# Designing a minibinder against a CRM domain-containing protein

The target is a CRM domain-containing protein from Pseudomonadota.

Target sequence: MLQISSAQRRELRAKAHDLNPVVSIAENGLTEGVLKEIEMNLNAHELIKIRVYGDSRENRLAYYEQICARLGAAPVQHIGKLLVVFRPIPAEIAAVNAKKAPKPRRPIPAAPRKSKRAFQG

Starting binder sequence: SPEVAELLRRYNDFYAEEVRRRGPDNIDMRELYRAKRRHLAELARQYPGERARAYAERMIENVDEVLRELQ

In silico complex, binder last:
Amino acid sequence: MLQISSAQRRELRAKAHDLNPVVSIAENGLTEGVLKEIEMNLNAHELIKIRVYGDSRENRLAYYEQICARLGAAPVQHIGKLLVVFRPIPAEIAAVNAKKAPKPRRPIPAAPRKSKRAFQG
Amino acid sequence: SPEVAELLRRYNDFYAEEVRRRGPDNIDMRELYRAKRRHLAELARQYPGERARAYAERMIENVDEVLRELQ
């Protein structure tokens, strides 16, 4: 389970307010496939919201603990049937995906020429 | 990768919209995941870069695993 500060948790709660759920946990529960889907979303977005179907609050708490323990994620917020989790992208993945992105050969181009269809040749 | 980020944002927007359209209280999960699979295939076609296509293929494999679990 990832540890985060109280200040960081408050910031993450504010950011999570506008998020839509991206994963659902249904009556089949927290299966291997659902866990893998949660992890793929954490690798892409770091902060995600999960919707849990069903009326059992105790199931929601158990799923929340399992997700955070098994994936190394931090619990951010539990509101009703929504679970908010945070996990920064692992350094190995981040290094592959982002830190050595090639720079563009040009700055964002001003359009040096208009489209050359009808009226300029 | 900016293509992967945009693909994921559009996929997540689609998912949220589908849940809202179908009614979040009574969703047939098999139907929802089949819709997710179709949309991922469409997105992969729209984003032909190698990274975006590979990521979409990995997501489709995961969707197929979930579909098998729902059977």

All structures and effects on binding described here are computed, and none is measured.

## 1. Glu69→Arg

Glu69, on the binder's third helix, rests against target Thr31 and hydrogen-bonds to it and to the backbone of Gly33. With arginine, predicted affinity falls, and the binder cannot be placed reliably. A carboxylate accepts hydrogen bonds, whereas arginine's side chain donates them, so it probably cannot take over this role.

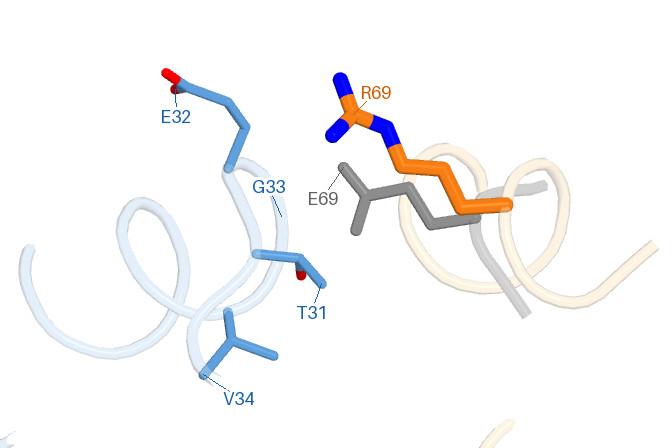
Glu69→Arg overlaid on the earlier pose near target Thr31 and Gly33, with the old side chain gray, the new one orange and target residues blue. Dashes in these pictures mark polar contacts in a single prediction; the discussion ignores those that don't recur across predictions.

## 2. Glu69→Tyr

Tyrosine replaces the same glutamate beside target Thr31 and Gly33. Computed binding goes down, and the binding mode is uncertain. Together, the two variants suggest that this site prefers a compact acceptor to a bulkier side chain.

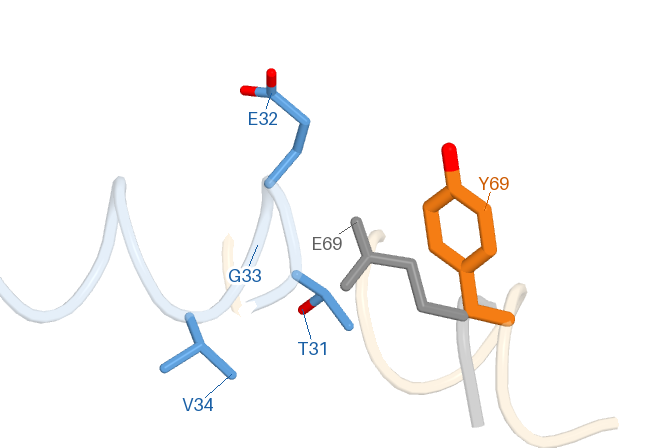
Glu69→Tyr overlaid on the earlier pose near target Thr31 and Gly33.

## 3. Asp25→Glu

Asp25, in the binder loop after the first helix, forms a salt bridge with Arg51 on a target strand. Predicted affinity is lower with glutamate, and no dependable complex emerges. Since the charge is unchanged, the extra length or a different loop conformation may be responsible.

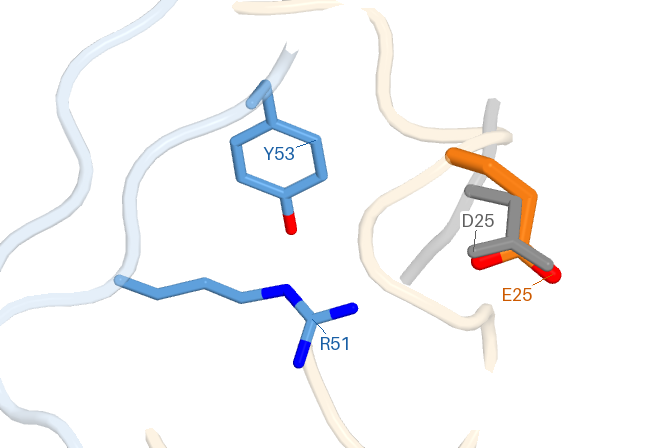
Asp25→Glu overlaid on the earlier pose near target Arg51 and Tyr53.

## 4. Asn62→Glu

From the binder's third helix, Asn62 hydrogen-bonds to the target backbone at Gly33 and Glu37 and lies against Lys36 and Glu37. Glutamate here sends computed binding down and leaves the pose unresolved. It is longer, cannot donate a side-chain hydrogen bond and brings negative charge near target Glu37, any of which could matter.

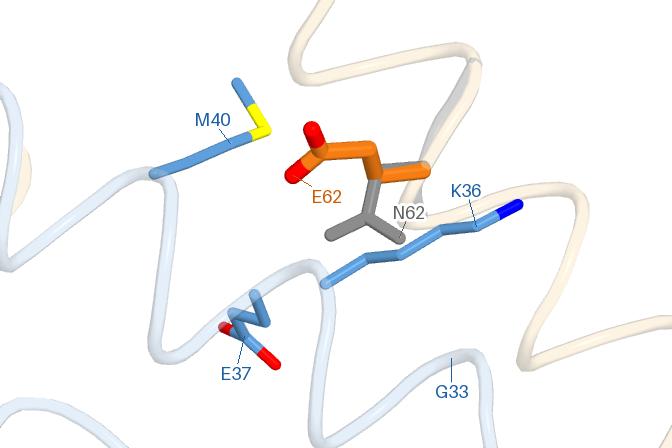
Asn62→Glu overlaid on the earlier pose near target Gly33, Lys36, Glu37 and Met40.

## 5. Asn12→Phe/Tyr33→Phe

Asn12, on the binder's first helix, touches target Val22, while Tyr33, on the second, hydrogen-bonds to target Glu37. Predicted affinity falls, with no trustworthy placement of the binder. Both substitutions remove polar groups and one adds bulk, but this variant cannot separate their effects.

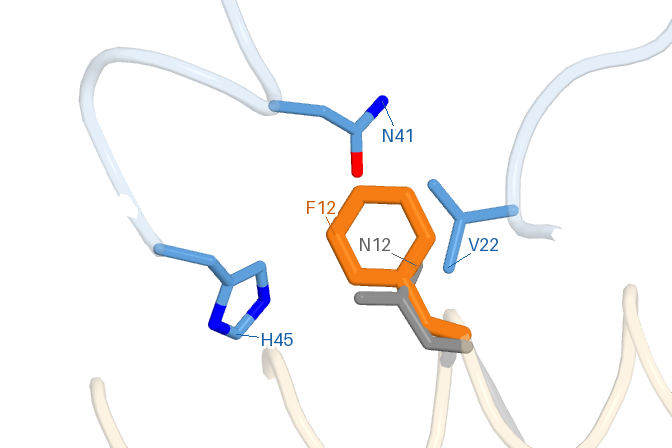
Asn12→Phe overlaid on the earlier pose near target Val22, Asn41 and His45.

## 6. Tyr15→Leu/Tyr55→Gln

Tyr15, on the binder's first helix, lies along target Pro21, Val22 and Val23 and hydrogen-bonds to Ser24. Tyr55, on the third, leans on target Met40 and bonds to its backbone. The pair of substitutions lowers predicted affinity, and the arrangement becomes uncertain. Leucine has no polar tip for Ser24, and glutamine offers Met40 less nonpolar surface, so either could contribute.

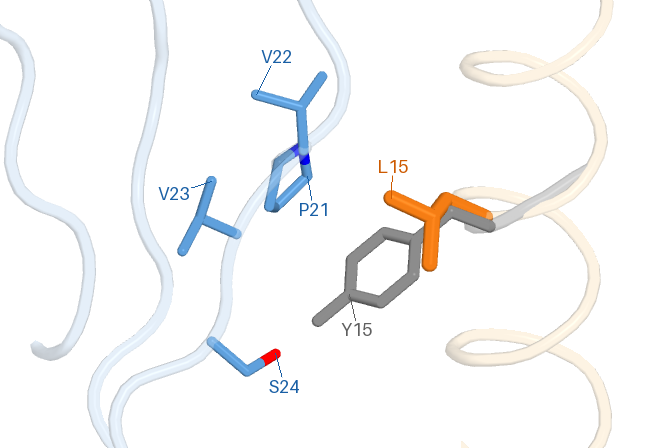
Tyr15→Leu overlaid on the earlier pose near target Pro21, Val22, Val23 and Ser24.

## 7. Asn62→Gln

Glutamine lengthens the binder amide that bonds to the backbone of target Gly33 and Glu37. Computed binding goes down, again without a reliable structure. Glutamine is neutral, so charge alone is unlikely to explain this position: the short reach of asparagine seems to matter. The starting sequence is still the best design so far.

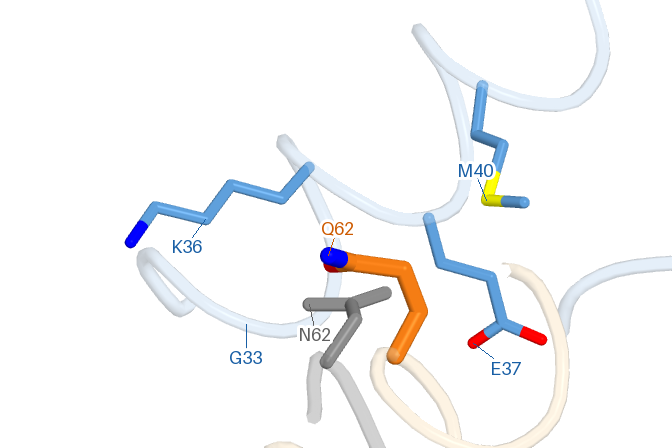
Asn62→Gln near target Gly33, Lys36, Glu37 and Met40.

## 8. Met29→His

Met29, on the binder's second helix, sits against target Ala26 and Tyr53. With histidine, predicted affinity rises, and this substitution is carried forward. His29 touches the same residues, so the contacts do not explain the gain. A rigid ring may simply fit beside Tyr53 better than a flexible chain.

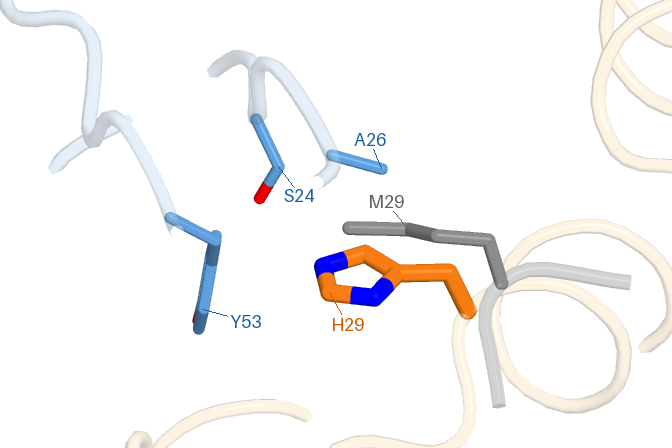
Met29→His near target Ser24, Ala26 and Tyr53.

## 9. Leu8→Phe/Tyr15→Arg

In the His29 design, Leu8 on the binder's first helix touches target Ala44, and Tyr15 covers target Pro21 through Ser24, hydrogen-bonding to the serine. Computed binding goes up sharply, making this variant the best design so far.

Phe8 spreads across Met40, Asn41, Ala44 and His45 on the target helix. Arg15 keeps a hydrogen bond to Ser24 and contact with Val22 and Val23, and adds bonds to the backbone of Pro21 and Val22. Elsewhere, binder Asp25 regains its salt bridge with target Arg51, while binder Ile27 leaves target Tyr53. Broader packing by the ring and arginine's ability to donate to backbone carbonyls are both plausible causes, and neither is tested alone.

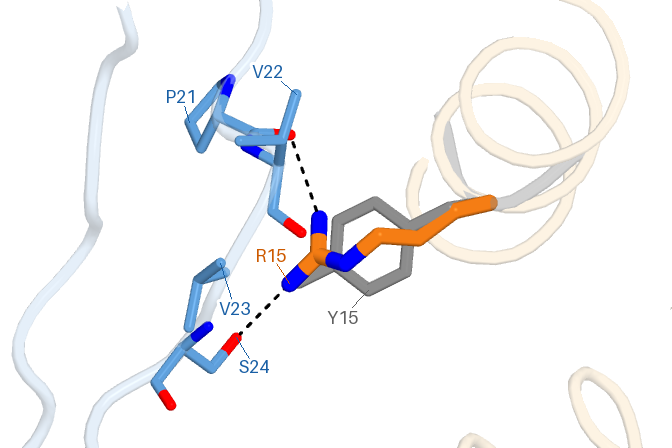
Tyr15→Arg near target Pro21, Val22, Val23 and Ser24, with the old binder overlaid on the new pose.

## 10. Lys36→Met

The binder's Lys36, on its second helix, forms a salt bridge with target Glu37. Predicted affinity is about the same with methionine, and lysine is retained. Met36 only grazes Glu37, while binder His29 gains a hydrogen bond to target Ser24. Either the salt bridge contributes little or the new bond offsets its loss.

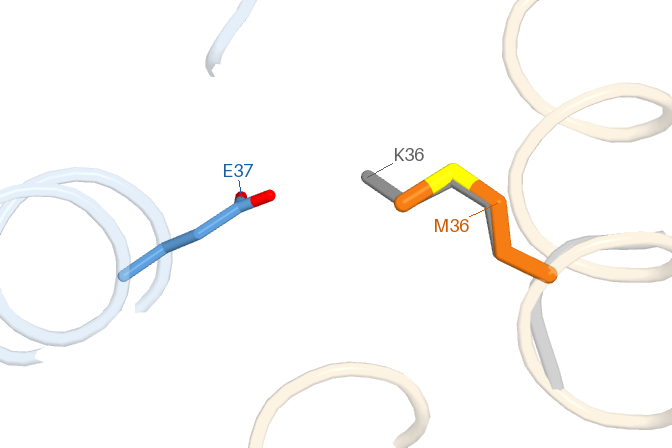
Lys36→Met near target Glu37, with the old binder overlaid on the new pose.

## 11. Glu3→Asp

Glu3, near the start of the binder's first helix, has no lasting contact with the target. Computed binding is essentially unchanged, so the substitution is not kept. Aspartate makes no lasting contact either, and shortening such a side chain while keeping its charge would be expected to matter little.

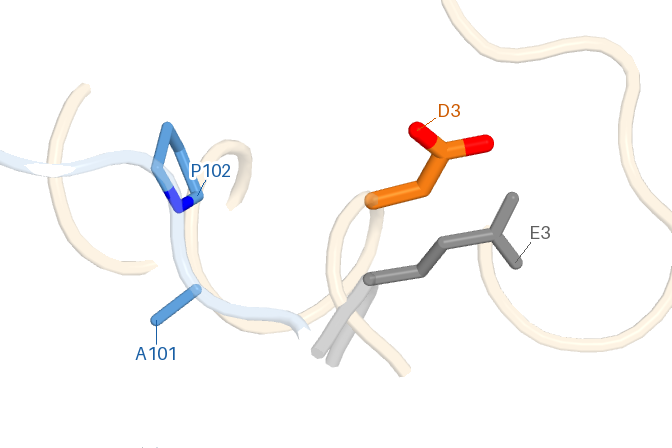
Glu3→Asp shown with target Ala101 and Pro102.

## 12. Arg15→Tyr/Val66→Ile

Binder Arg15 bonds to target Ser24 and the backbone of Pro21 and Val22, and Val66, on the third helix, touches target Gly33. Predicted affinity falls steeply, so the best design so far stands.

Tyr15 still bonds to Ser24 but loses the bonds to Pro21 and Val22. Ile66 extends its contact to target Val34 and Glu37. Among other shifts, binder Tyr11 gains a hydrogen bond to target Glu37, and the salt bridge from Asp25 to target Arg51 disappears. The added contacts apparently do not compensate for those lost.

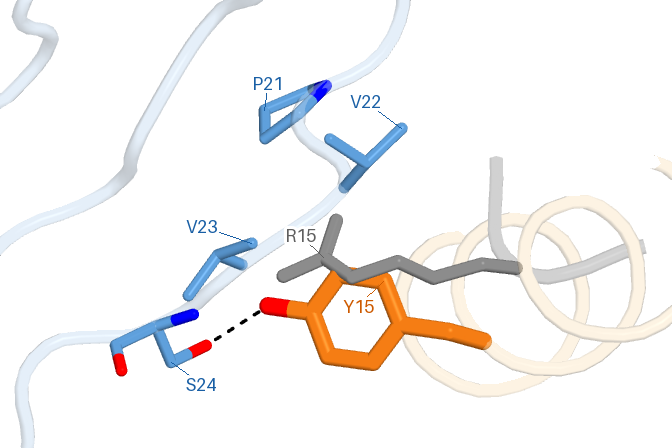
Arg15→Tyr, from the variant with Ile66, near target Pro21 through Ser24.

## 13. Arg15→Tyr/Arg58→Met

Here the substitution of Arg15, which bonds to target Pro21, Val22 and Ser24, accompanies one at Arg58, a third-helix residue that only brushes target Met40. Predicted affinity is much lower, and neither is kept. Met58 stays just as peripheral, and binder Asn62 loses touch with target Glu37. Tyr15 again lacks arginine's bonds to Pro21 and Val22, making it the likelier cause.

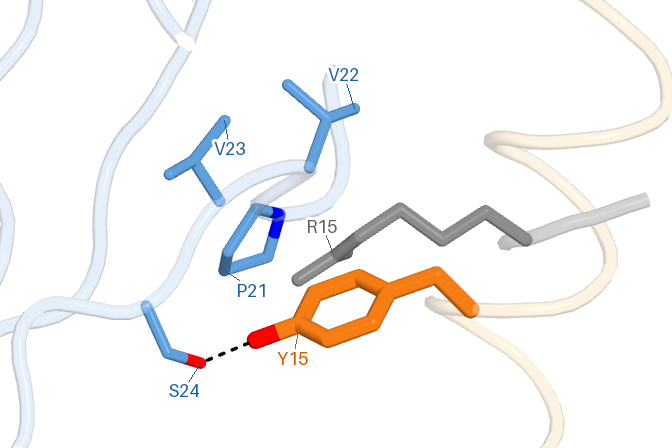
Arg15→Tyr, from the variant with Met58, near target Pro21 through Ser24.

## 14. Tyr33→Phe

Binder Tyr33 rests on target Glu37 and hydrogen-bonds to it. With only its hydroxyl removed, computed binding goes far down and the complex can no longer be modelled with confidence. This points to the bond with Glu37 as an anchor, whose loss may also have contributed in variant 5. Tyrosine stays.

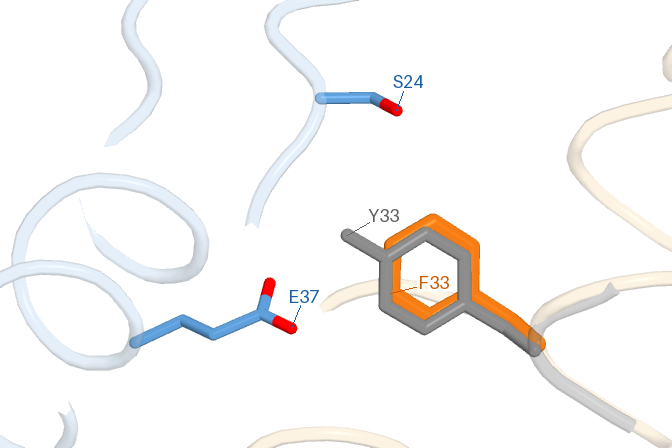
Tyr33→Phe overlaid on the earlier pose near target Ser24 and Glu37.

## 15. Phe8→Ser/His29→Leu

Binder Phe8 covers target Met40, Asn41, Ala44 and His45, while His29 meets target Ala26 and Tyr53. Predicted affinity falls a long way, no reliable pose remains, and both substitutions are dropped. Serine is probably too small to cover the helix patch, and leucine lacks histidine's flat, polar ring, but their shares of the loss are unknown.

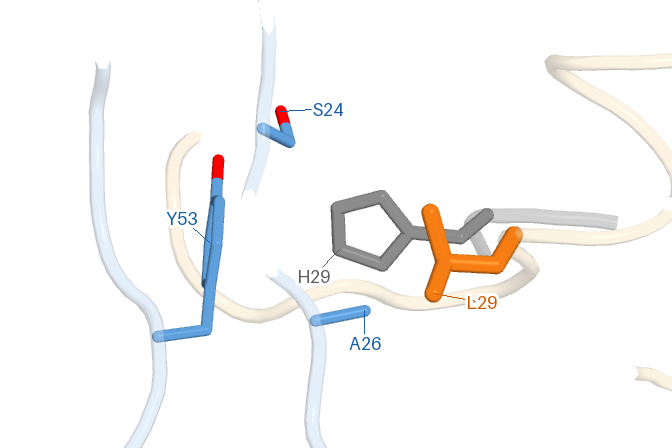
His29→Leu overlaid on the earlier pose near target Ser24, Ala26 and Tyr53.

## 16. Leu70→Met

Leu70, at the end of the binder's third helix, makes only glancing contact with target Asn28. Computed binding holds about level, and leucine is retained. Methionine is equally marginal, which suggests that this position has little role at the interface.

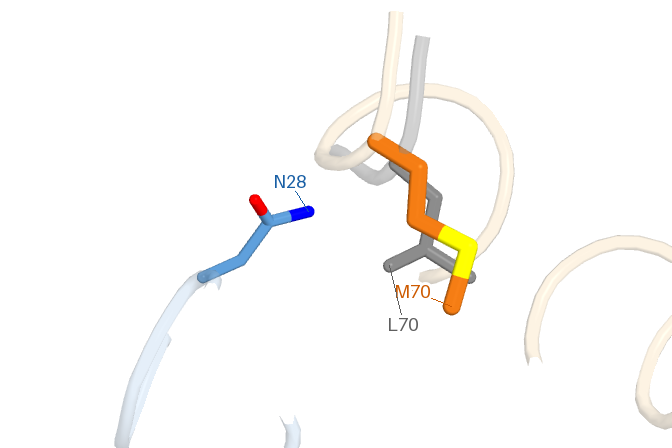
Leu70→Met near target Asn28.

## 17. Arg15→Tyr/Asn62→Leu

Binder Arg15 bonds to target Pro21, Val22 and Ser24, while Asn62 now bonds to the backbone of target Gly33 and touches Glu37 and Met40. This variant has much lower predicted affinity and is set aside.

Tyr15 once more bonds only to Ser24. Leu62 lies against target Lys36 and Met40 but gives up the bond to Gly33. Binder Ile27, Arg58 and Val66 pick up contacts with target Tyr53, Met40 and Val34, respectively, apparently without making up the difference. Every variant that restores Tyr15 suffers a large predicted loss despite keeping Phe8. That supports a major role for Arg15, although a second substitution is always present.

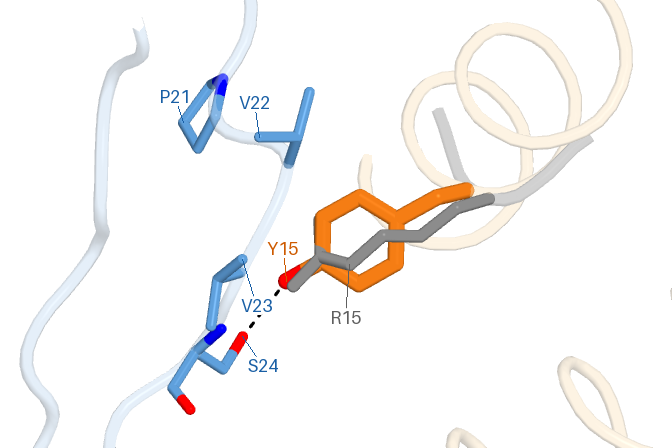
Arg15→Tyr, from the variant with Leu62, near target Pro21 through Ser24.

## What this target wants from a binder

The best design overall is variant 9, carrying Leu8→Phe/Tyr15→Arg/Met29→His. Its predicted affinity is far higher than that of the starting binder, and its interface is modelled with confidence.

Final binder sequence: SPEVAELFRRYNDFRAEEVRRRGPDNIDHRELYRAKRRHLAELARQYPGERARAYAERMIENVDEVLRELQ

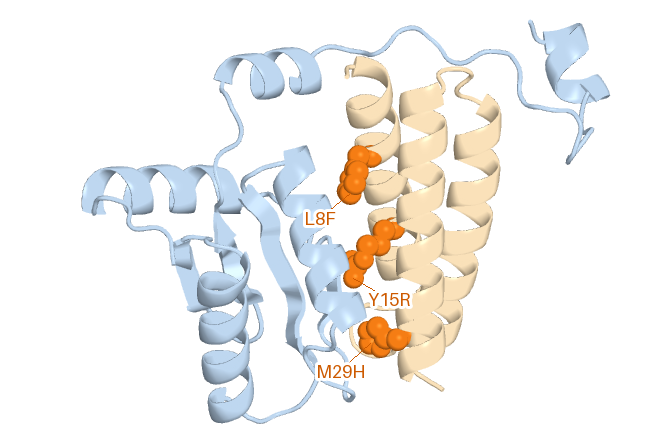
The final complex, with the target pale blue, the binder pale orange and the side chains that differ from the start as orange spheres.

On the binder's first helix, the predictions favor a long hydrogen-bond donor, Arg15, for target Ser24 and the backbone of Pro21 and Val22. They favor it together with a broad aromatic ring, Phe8, on the target helix between Met40 and His45. Nearby, binder Asn12 hydrogen-bonds to target Asn41 and His45.

In the loop and second helix, they favor the short acid Asp25 for target Arg51, the ring of His29 beside Ala26 and Tyr53, and the hydroxyl of Tyr33 for Glu37. On the third helix, they favor the short amide Asn62 at target Gly33 and the carboxylate of Glu69 at Thr31 and Gly33, while binder Tyr55 and Met59 cover target Met40.

The predictions argue against lengthening Asp25 or Asn62, removing the Tyr33 hydroxyl, putting arginine or tyrosine at 69, or trading backbone hydrogen bonds for extra nonpolar contact. Binder positions 3, 36 and 70 tolerate the substitutions tried, with no clear predicted benefit.